# Designing a nanobody against an Ipomoea SUMO protein

The target is small ubiquitin-related modifier 2-like, from Ipomoea.

Target sequence: MSGDDRMIELFILFHQDGIRSKVRCRRDKMTKILLVAYCDKKQLEYGDIRFLYEGKRLPVKKTPNEMGMKDGDEIEAFMNVQGGGLLAI

Starting nanobody, numbered sequentially along the chain: EVQLVESGGGLVQPGGSLRLSCTASGMSPGRFIMGWYRQAPGNQRELAATIISNGGTNYADSVKGRFTISRDKNTVYLQMNSLKPEDTAVYYCHLYNVAYSGIERSYWGQGTQVTVSS

Predicted complex (target, then binder):
């Protein structure tokens, strides 16, 4: 950690269960890599999950560096509910 | 510009009740989830309850049977009954808005304090 500034520590809040998970990834690699690994570990289908950062859809092909992310920053994860749980008014 | 205005917090004795409300203004037309998270001192923010635009609800196990979430238009309510000291926290309103345009946004309120103490 102290000798490897290529890494960043982030949190992912999964709004479906309210659980906040600590994750660690490369600052210079696409954020999608982290998000897919997160979904695999949590036994979620990546395509079913929407990821937001600072209230907006996370551009998953950008790196943490390109997005200006800091250690301790939070990504919000939402279950894609198009077919089930979230309906138009 | 979306704004979430929370109210209804306060001091109450164990066994008492409070009703929180949160009004969302400026939402984009579309689908949404609204809900309440809470954060006790020294803890991470945790889910309490959510409601989706068609009325479906979800609750944390720790509040089931005691809390009821409901919605009237842009205002979501949390009726908190049989309150316990462990319910003491700042309660944050949350909105996840999925506009018909496809734009997705997440918003957090500033929080309202709930204190359950004799």
């Amino acid at each position: 950690m102290s000798g490897d500034d290529r890494m960043i520590e982030l949190f992912i809040l999964f709004h479906q269960d309210g659980i906040r998970s600590k994750v660690r990834c490369r600052r210079d690699k696409m954020t999608k890599i982290l998000l897919v690994a997160y979904c695999d570990k949590k036994q979620l289908e990546y395509g079913d999950i929407r990821f937001l950062y600072e209230g907006k859809r996370l551009p998953v092909k950008k790196t943490p560096n390109e997005m200006g992310m800091k250690d301790g920053d939070e990504i919000e994860a939402f279950m894609n509910v198009q077919g089930g749980g979230l309906l138009a008014i | 510009e979306v704004q979430l205005v929370e109210s209804g917090g306060g001091l109450v004795q164990p066994g008492g009740s409070l009703r929180l409300s949160c009004t969302a203004s400026g939402m984009s037309p579309g689908r949404f989830i609204m809900g309440w998270y809470r954060q006790a001192p020294g803890n991470q923010r945790e889910l309490a309850a959510t409601i989706i635009s068609n009325g479906g609800t979800n609750y944390a196990d720790s509040v089931k049977g005691r809390f009821t979430i409901s919605r009237d238009k842009n205002t979501v309510y949390l009726q908190m009954n049989s309150l316990k000291p462990e319910d003491t926290a700042v309660y944050y309103c949350h909105l996840y808005n999925v506009a018909y345009s496809g734009i997705e946004r997440s918003y957090w309120g500033q929080g309202t304090q709930v204190t359950v103490s004799s």

All structures and binding effects described here are computed rather than measured.

## 1. F to L at position 32

Binder F32, in CDR1, rests against target I89. Is a colleague right to suspect that leucine here weakens binding relative to the starting design, our first reference?

Prediction: No, computed binding is comparable, and the reference stays. L32 has no steady partner, but binder I33 now meets target L87, which may offset the loss.

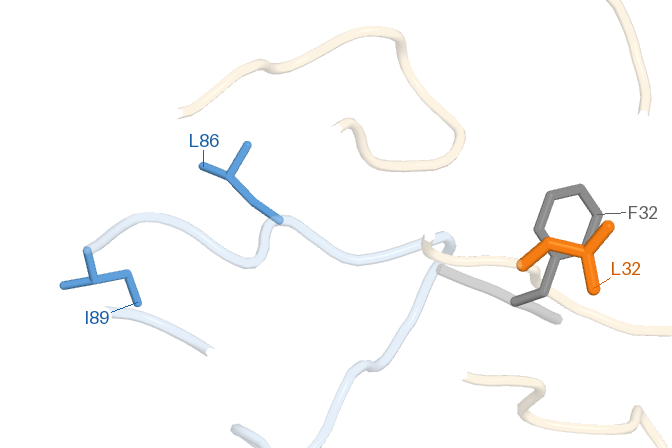
F to L at position 32 near target L86 and I89, with the old side chain gray, the new one orange and target residues blue. The close-ups each come from a single predicted structure, whose polar contacts are dashed; the text follows the consensus of the predictions, so the two can differ.

## 2. F to H at position 32, S to F at 53, R to G at 105

Binder F32 touches target I89, S53 hydrogen-bonds to the target's L87 backbone, and R105 lies against target K56. Which way does affinity move?

Prediction: Sharply downward in the model. No reliable bound arrangement emerges, so contacts cannot tell us which replacement is responsible.

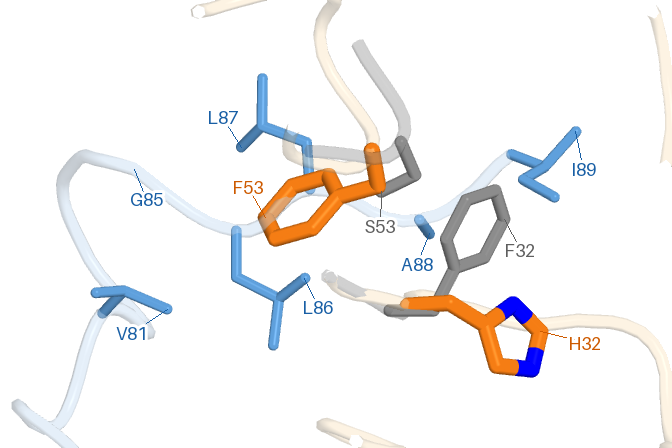
S to F at position 53 and F to H at 32, overlaid on the earlier pose near target G85 through I89.

## 3. G to D at position 30, N to L at 58, S to T at 106

Binder G30 grazes target A88 and I89, and N58 grazes target Q16. Binder S106 touches target F78 and hydrogen-bonds to target G55 and E76. Would you expect these replacements to help?

Prediction: No, modelled engagement seems unaffected, and none is kept. T106 retains serine's bonds, probably because it also carries a hydroxyl, and adds target L52. L58 meets target D17, D30 has no steady partner, and binder I52 loses target L86.

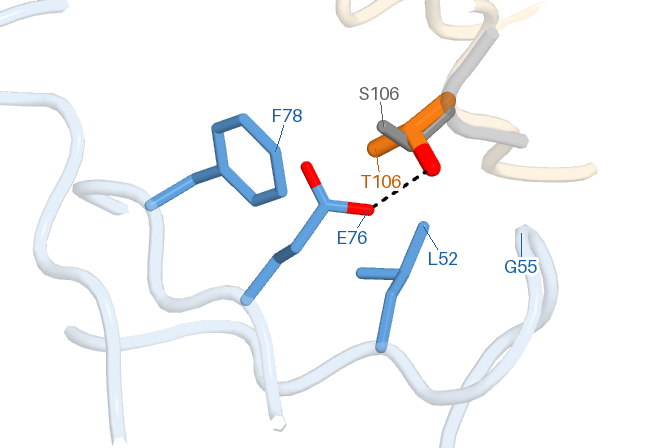
S to T at position 106, with target L52, G55, E76 and F78.

## 4. F to Y at position 32

Tyrosine adds a hydroxyl to the binder ring that touches target I89. Does this sacrifice binding strength?

Prediction: No, predicted strength improves, and this candidate becomes the reference. Y32 lies along L86, L87 and A88 in the target's tail, forming a backbone hydrogen bond with L86. Binder R31 and R45 gain bonds to target G84 and R20, and I33 meets target V81, though I52 leaves L86. The more polar ring may settle the tail where backbones can pair.

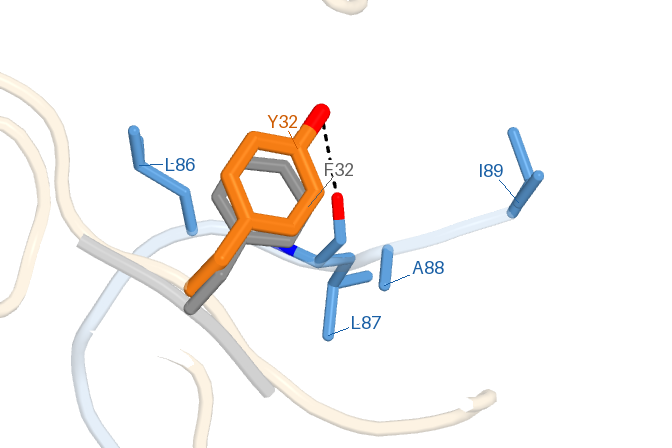
F to Y at position 32, with target L86 through I89.

## 5. P to N at position 29, Y to N at 32, E to L at 104

Binder P29 brushes target I89, Y32 holds the tail, and E104 in CDR3 forms salt bridges with target R50 and R57. Is a colleague right to expect poorer binding?

Prediction: Yes, computed binding is far poorer, with no dependable pose. Losing the ring, the negative charge or both could explain it.

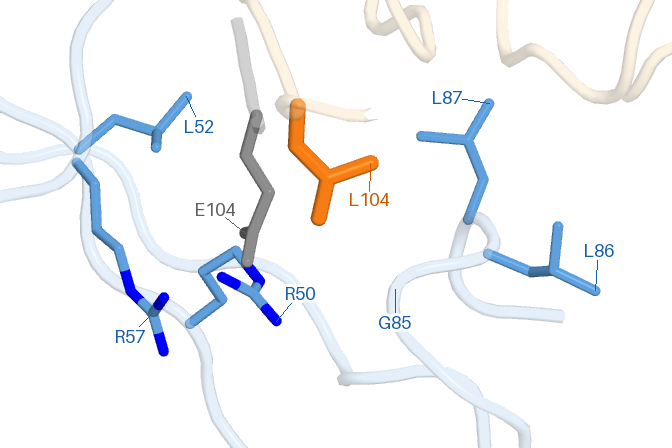
E to L at position 104, with target R50, L52 and R57.

## 6. S to R at position 28, S to E at 53, E to D at 104

Binder S28 grazes target A88, S53 sits against target G84, and E104 pairs with the two target arginines. Where does affinity go?

Prediction: Expected affinity falls steeply, and the binder's placement is uncertain. Aspartate keeps the charge but may lack the reach, although either new charge at 28 or 53 could also be responsible.

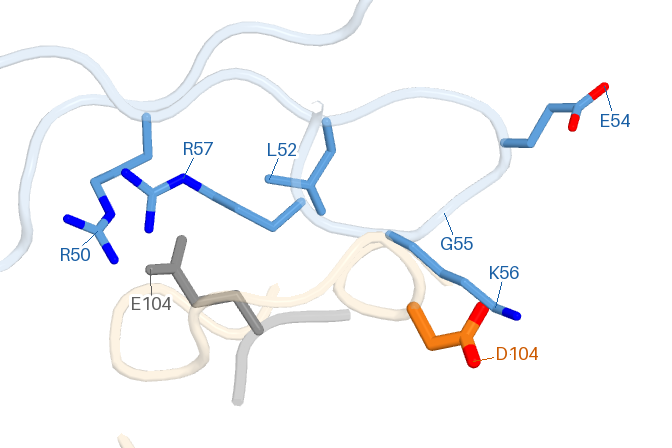
E to D at position 104, overlaid on the earlier pose near target R50 and R57.

## 7. R to N at position 31, I to K at 52, V to I at 98

Binder R31 touches target G83 and bonds to the G84 backbone. Binder I52 skims target Q16, while V98 has no steady contact. Should these replacements help engagement?

Prediction: No, they are expected to hinder it. None of the new residues holds the target, and binder G30 and Y32 lose their backbone bonds to target A88 and L86, suggesting a looser grip on the tail.

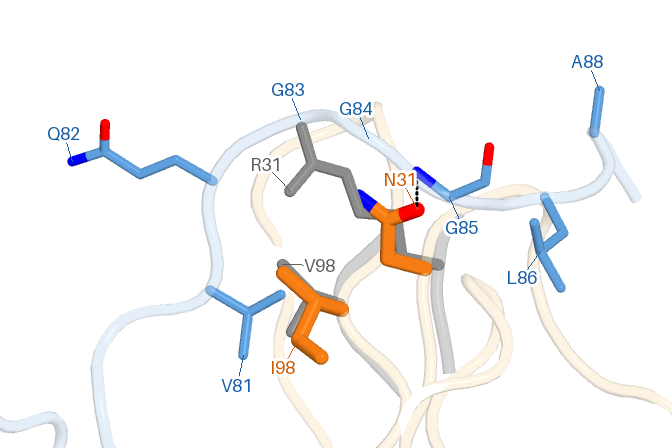
R to N at position 31 and V to I at 98, with target V81 through L86 and A88.

## 8. E to P at position 104

Binder E104 lies against target R50 and pairs with both R50 and R57. Does proline cost binding strength?

Prediction: Yes, a great deal of predicted strength is lost, and no convincing complex forms. Proline removes the charge and restricts the backbone, and either effect could matter.

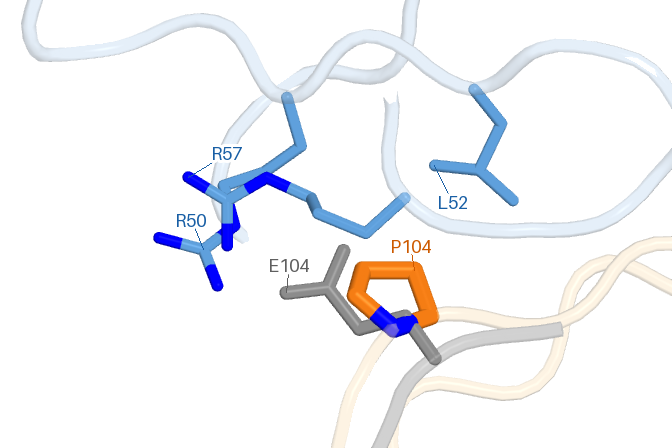
E to P at position 104, overlaid on the earlier pose near target R50, L52 and R57.

## 9. S to T at position 28

Binder S28 only just reaches target A88. A colleague thinks threonine will bind more poorly. Do you agree?

Prediction: No, modelled binding is comparable, and the reference stays. T28 makes the same glancing contact, so its extra methyl group seems to matter little at this edge.

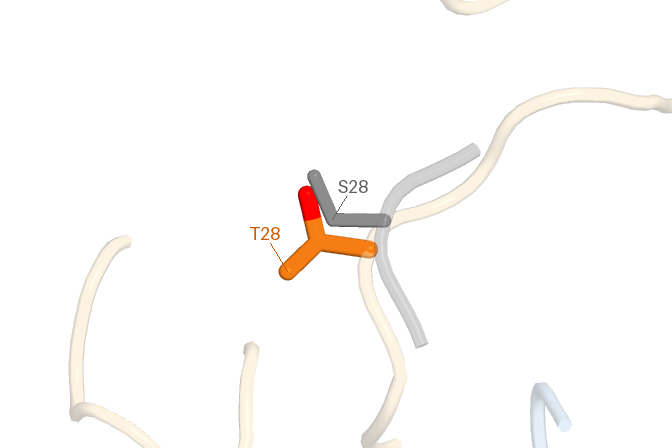
S to T at position 28, with no target residue close enough to draw.

## 10. P to F at position 29

Binder P29 lightly touches target I89. In which direction does phenylalanine move affinity?

Prediction: Computed affinity moves downward. F29 finds no steady partner, and binder G30, R31 and Y32 lose their hydrogen bonds to the tail. In this reference, proline may help shape CDR1 for those bonds.

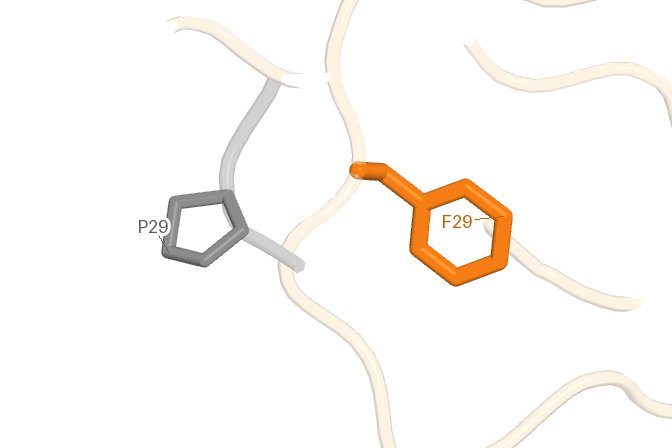
P to F at position 29, with the old binder overlaid on the new pose and no target residue close enough to draw.

## 11. S to T at position 28, P to F at 29, I to M at 33

Binder S28 and P29 graze target A88 and I89, while I33 rests on target V81. Would you expect this combination to help?

Prediction: Yes, it is predicted to help, and all three replacements enter the reference. The pose shifts, and binder M33 and Y96 both meet target L86. T28 and F29 make no steady contact, and the tail bonds from positions 30 to 32 disappear again.

Since T28 alone is neutral and F29 alone unfavorable, flexible methionine reaching a hydrophobic leucine is a plausible explanation. It is not tested alone, however, and may depend on its companions.

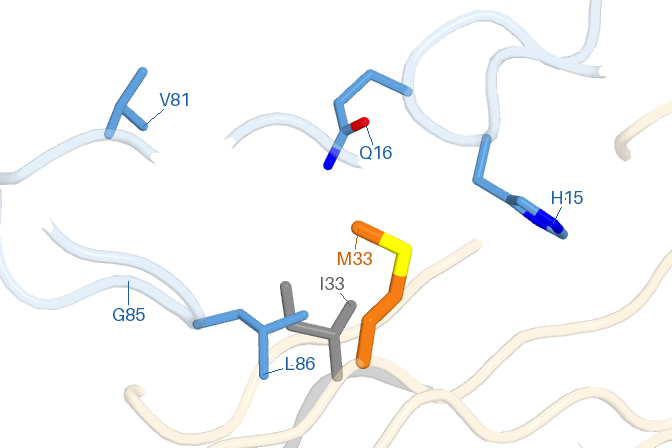
I to M at position 33, with target H15, V81 and L86.

## 12. N to I at position 58, V to I at 98, E to P at 104

Binder N58 bonds to the target's Q16 backbone, V98 brushes target L86 and L87, and E104 bridges target R50 and R57. Is strength sacrificed?

Prediction: Yes, computed strength drops greatly. P104 touches target L52 but forms no salt bridges, while I58 and I98 merely graze target Q16 and R50. Binder Y96 also loses target L86. Candidate 8 suggests that the proline could suffice to cause the drop.

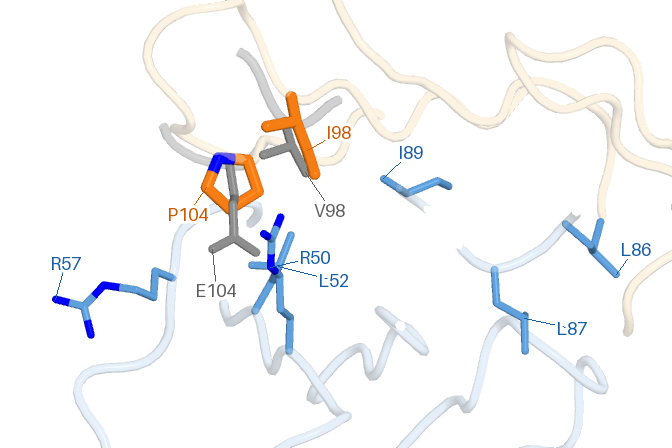
E to P at position 104 and V to I at 98, with target R50, L52, R57 and L86.

## 13. Y to V at position 96

Binder Y96 in CDR3 spans target L52, F78 and L86. Is a colleague right that valine will bind more poorly?

Prediction: Yes, modelled binding is much poorer. The pose shifts, V96 reaches only F78, and binder S106 loses its own contact with F78. Valine is hydrophobic but probably too small to cover this patch.

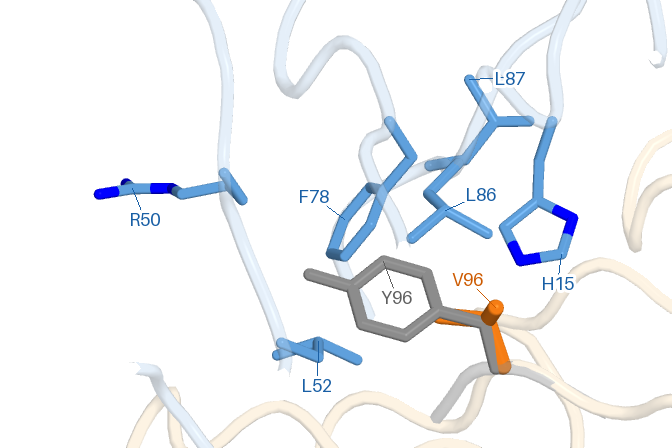
Y to V at position 96, with target L52, F78 and L86.

## 14. N to H at position 97

Binder N97 has no steady contact with the target. Which way does histidine move affinity?

Prediction: Upward in the model, making this candidate the reference. H97 itself only grazes target I89. However, binder M27 now rests against I89, and G30 and Y32 form backbone bonds with target I89 and L87. The benefit seems indirect, perhaps arising from better alignment of the tail with CDR1.

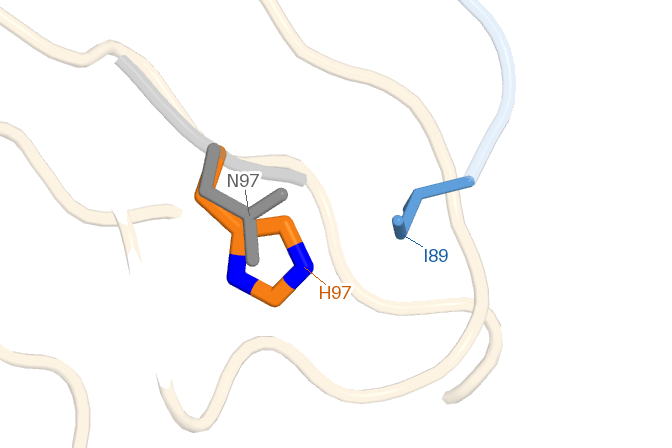
N to H at position 97, with target I89.

## 15. S to Q at position 106

Binder S106 pairs its backbone with target G55, hydrogen-bonds to target E76 and touches target F78. Should glutamine help engagement?

Prediction: No, it is expected to hinder it severely, leaving no trustworthy pose. Threonine is tolerated in candidate 3, so this site probably suits a short hydroxyl side chain and lacks room for a long amide.

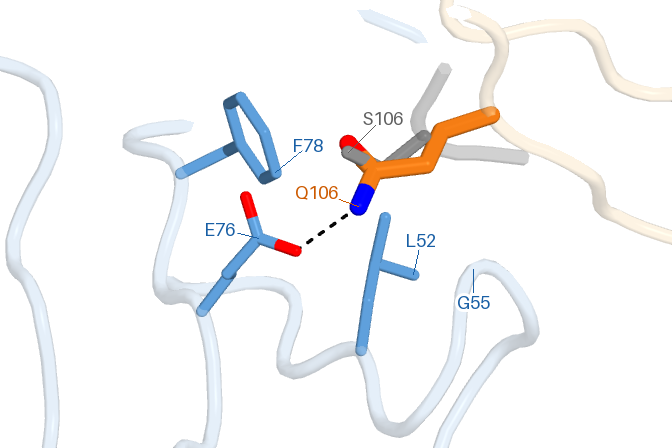
S to Q at position 106, with target L52, G55, E76 and F78.

## 16. G to W at position 30

Binder G30 shares a backbone hydrogen bond with target I89. Does tryptophan sacrifice strength?

Prediction: Yes, predicted strength falls sharply, and the binder cannot be placed reliably. Aspartate is tolerated here in candidate 3, on an earlier reference, so the trouble may be bulk more than a strict need for glycine.

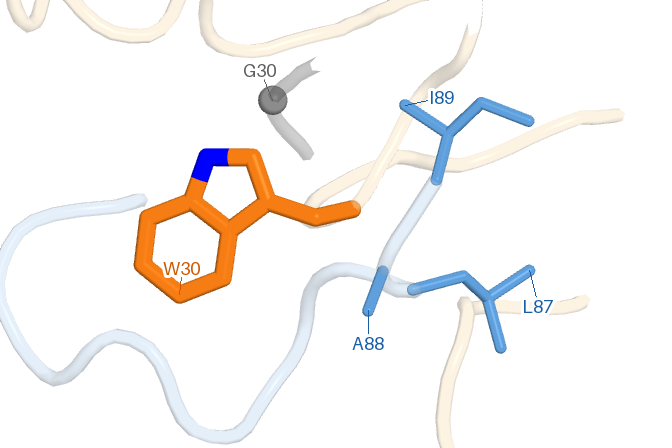
G to W at position 30, overlaid on the earlier pose near target L87, A88 and I89.

## 17. I to Y at position 52

Binder I52 in CDR2 sits against target G85. A colleague expects tyrosine to bind more poorly. Would you agree?

Prediction: Yes, computed binding is weaker. The pose shifts, bringing binder Y52 and Y96 against target V81. Binder M27 and G30 release target I89, and R31 releases target L86. The larger ring seems to gain its contact at the expense of the tail's end.

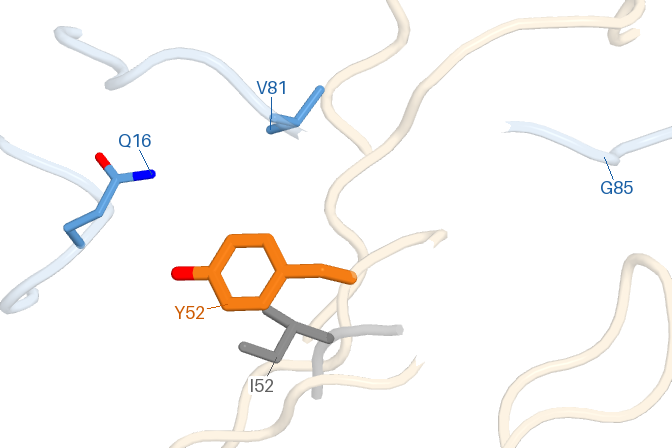
I to Y at position 52, with target Q16, V81 and G85.

## 18. S to H at position 53

Binder S53 touches target G85 and L87, sharing a backbone bond with G85. Where does histidine take affinity?

Prediction: Modelled affinity declines. H53 still touches G85 but bonds to the target's Q82 backbone instead, and binder I52 loses G85. Binder R45 and R105 also come near the like charges of target R20 and K56. Both the altered tail contacts and repulsion may contribute.

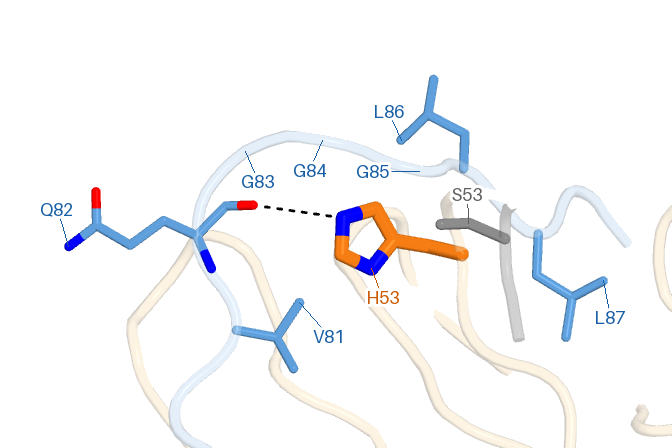
S to H at position 53, with target Q82, G85 and L87.

## 19. E to S at position 104

Binder E104 forms salt bridges with target R50 and R57. Would you expect serine to help engagement?

Prediction: No, it is predicted to hinder it greatly. The pose shifts, S104 only skims target L52, G55, K56 and R57, and binder Y32 loses its bond to target L87. Serine lacks proline's backbone constraint, which points to glutamate's charge and reach as the likely requirement.

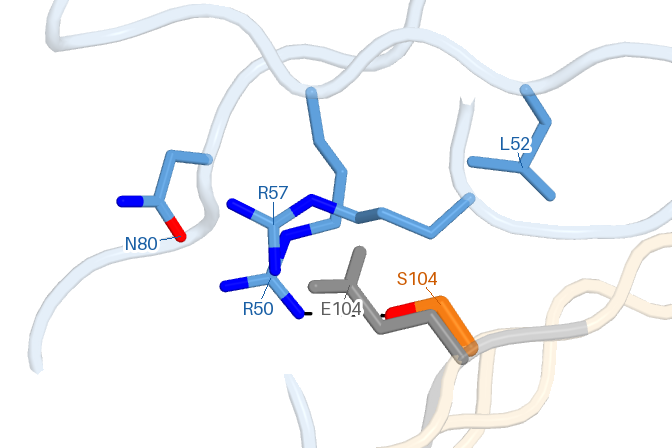
E to S at position 104, with target R50, L52, R57 and N80.

## What this target wants from a binder

The best design overall is candidate 14: EVQLVESGGGLVQPGGSLRLSCTASGMTFGRYMMGWYRQAPGNQRELAATIISNGGTNYADSVKGRFTISRDKNTVYLQMNSLKPEDTAVYYCHLYHVAYSGIERSYWGQGTQVTVSS

It carries S to T at position 28, P to F at 29, F to Y at 32, I to M at 33 and N to H at 97. Its predicted binding is far better than the starting design's, and its interface is modelled with confidence.

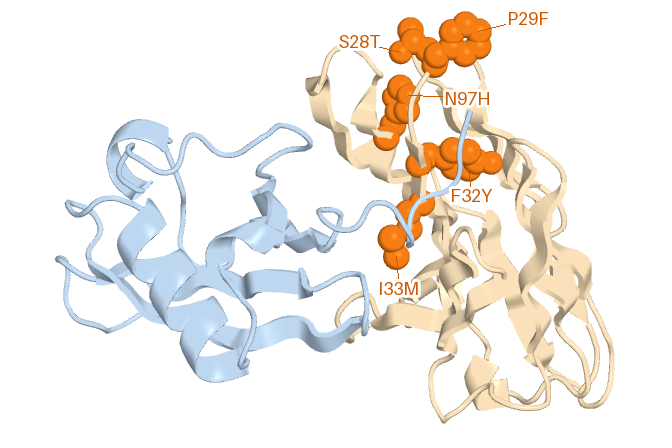
The final complex, with the target pale blue, the binder pale orange and side chains that differ from the start as orange spheres.

Against the target's folded body, the predictions favor glutamate at binder position 104 for target R50 and R57, a large aromatic at 96 for target L52 and F78, and a small hydroxyl residue at 106 beside target G55 and E76. Binder Y37, H94 and W108 gather around target H15, although no candidate tests them.

Along the target's tail, from G85 to I89, they favor backbone pairing supported by hydrophobic contact. That means tyrosine at binder position 32, glycine at 30, isoleucine at 52 and serine at 53, with histidine at 97 apparently helping indirectly. Methionine at 33, which ends up against target H15, is supported only together with T28 and F29.

The predictions argue against removing the charge at 104, shrinking 96, lengthening 106, or putting bulky rings at 30, 52 or 53.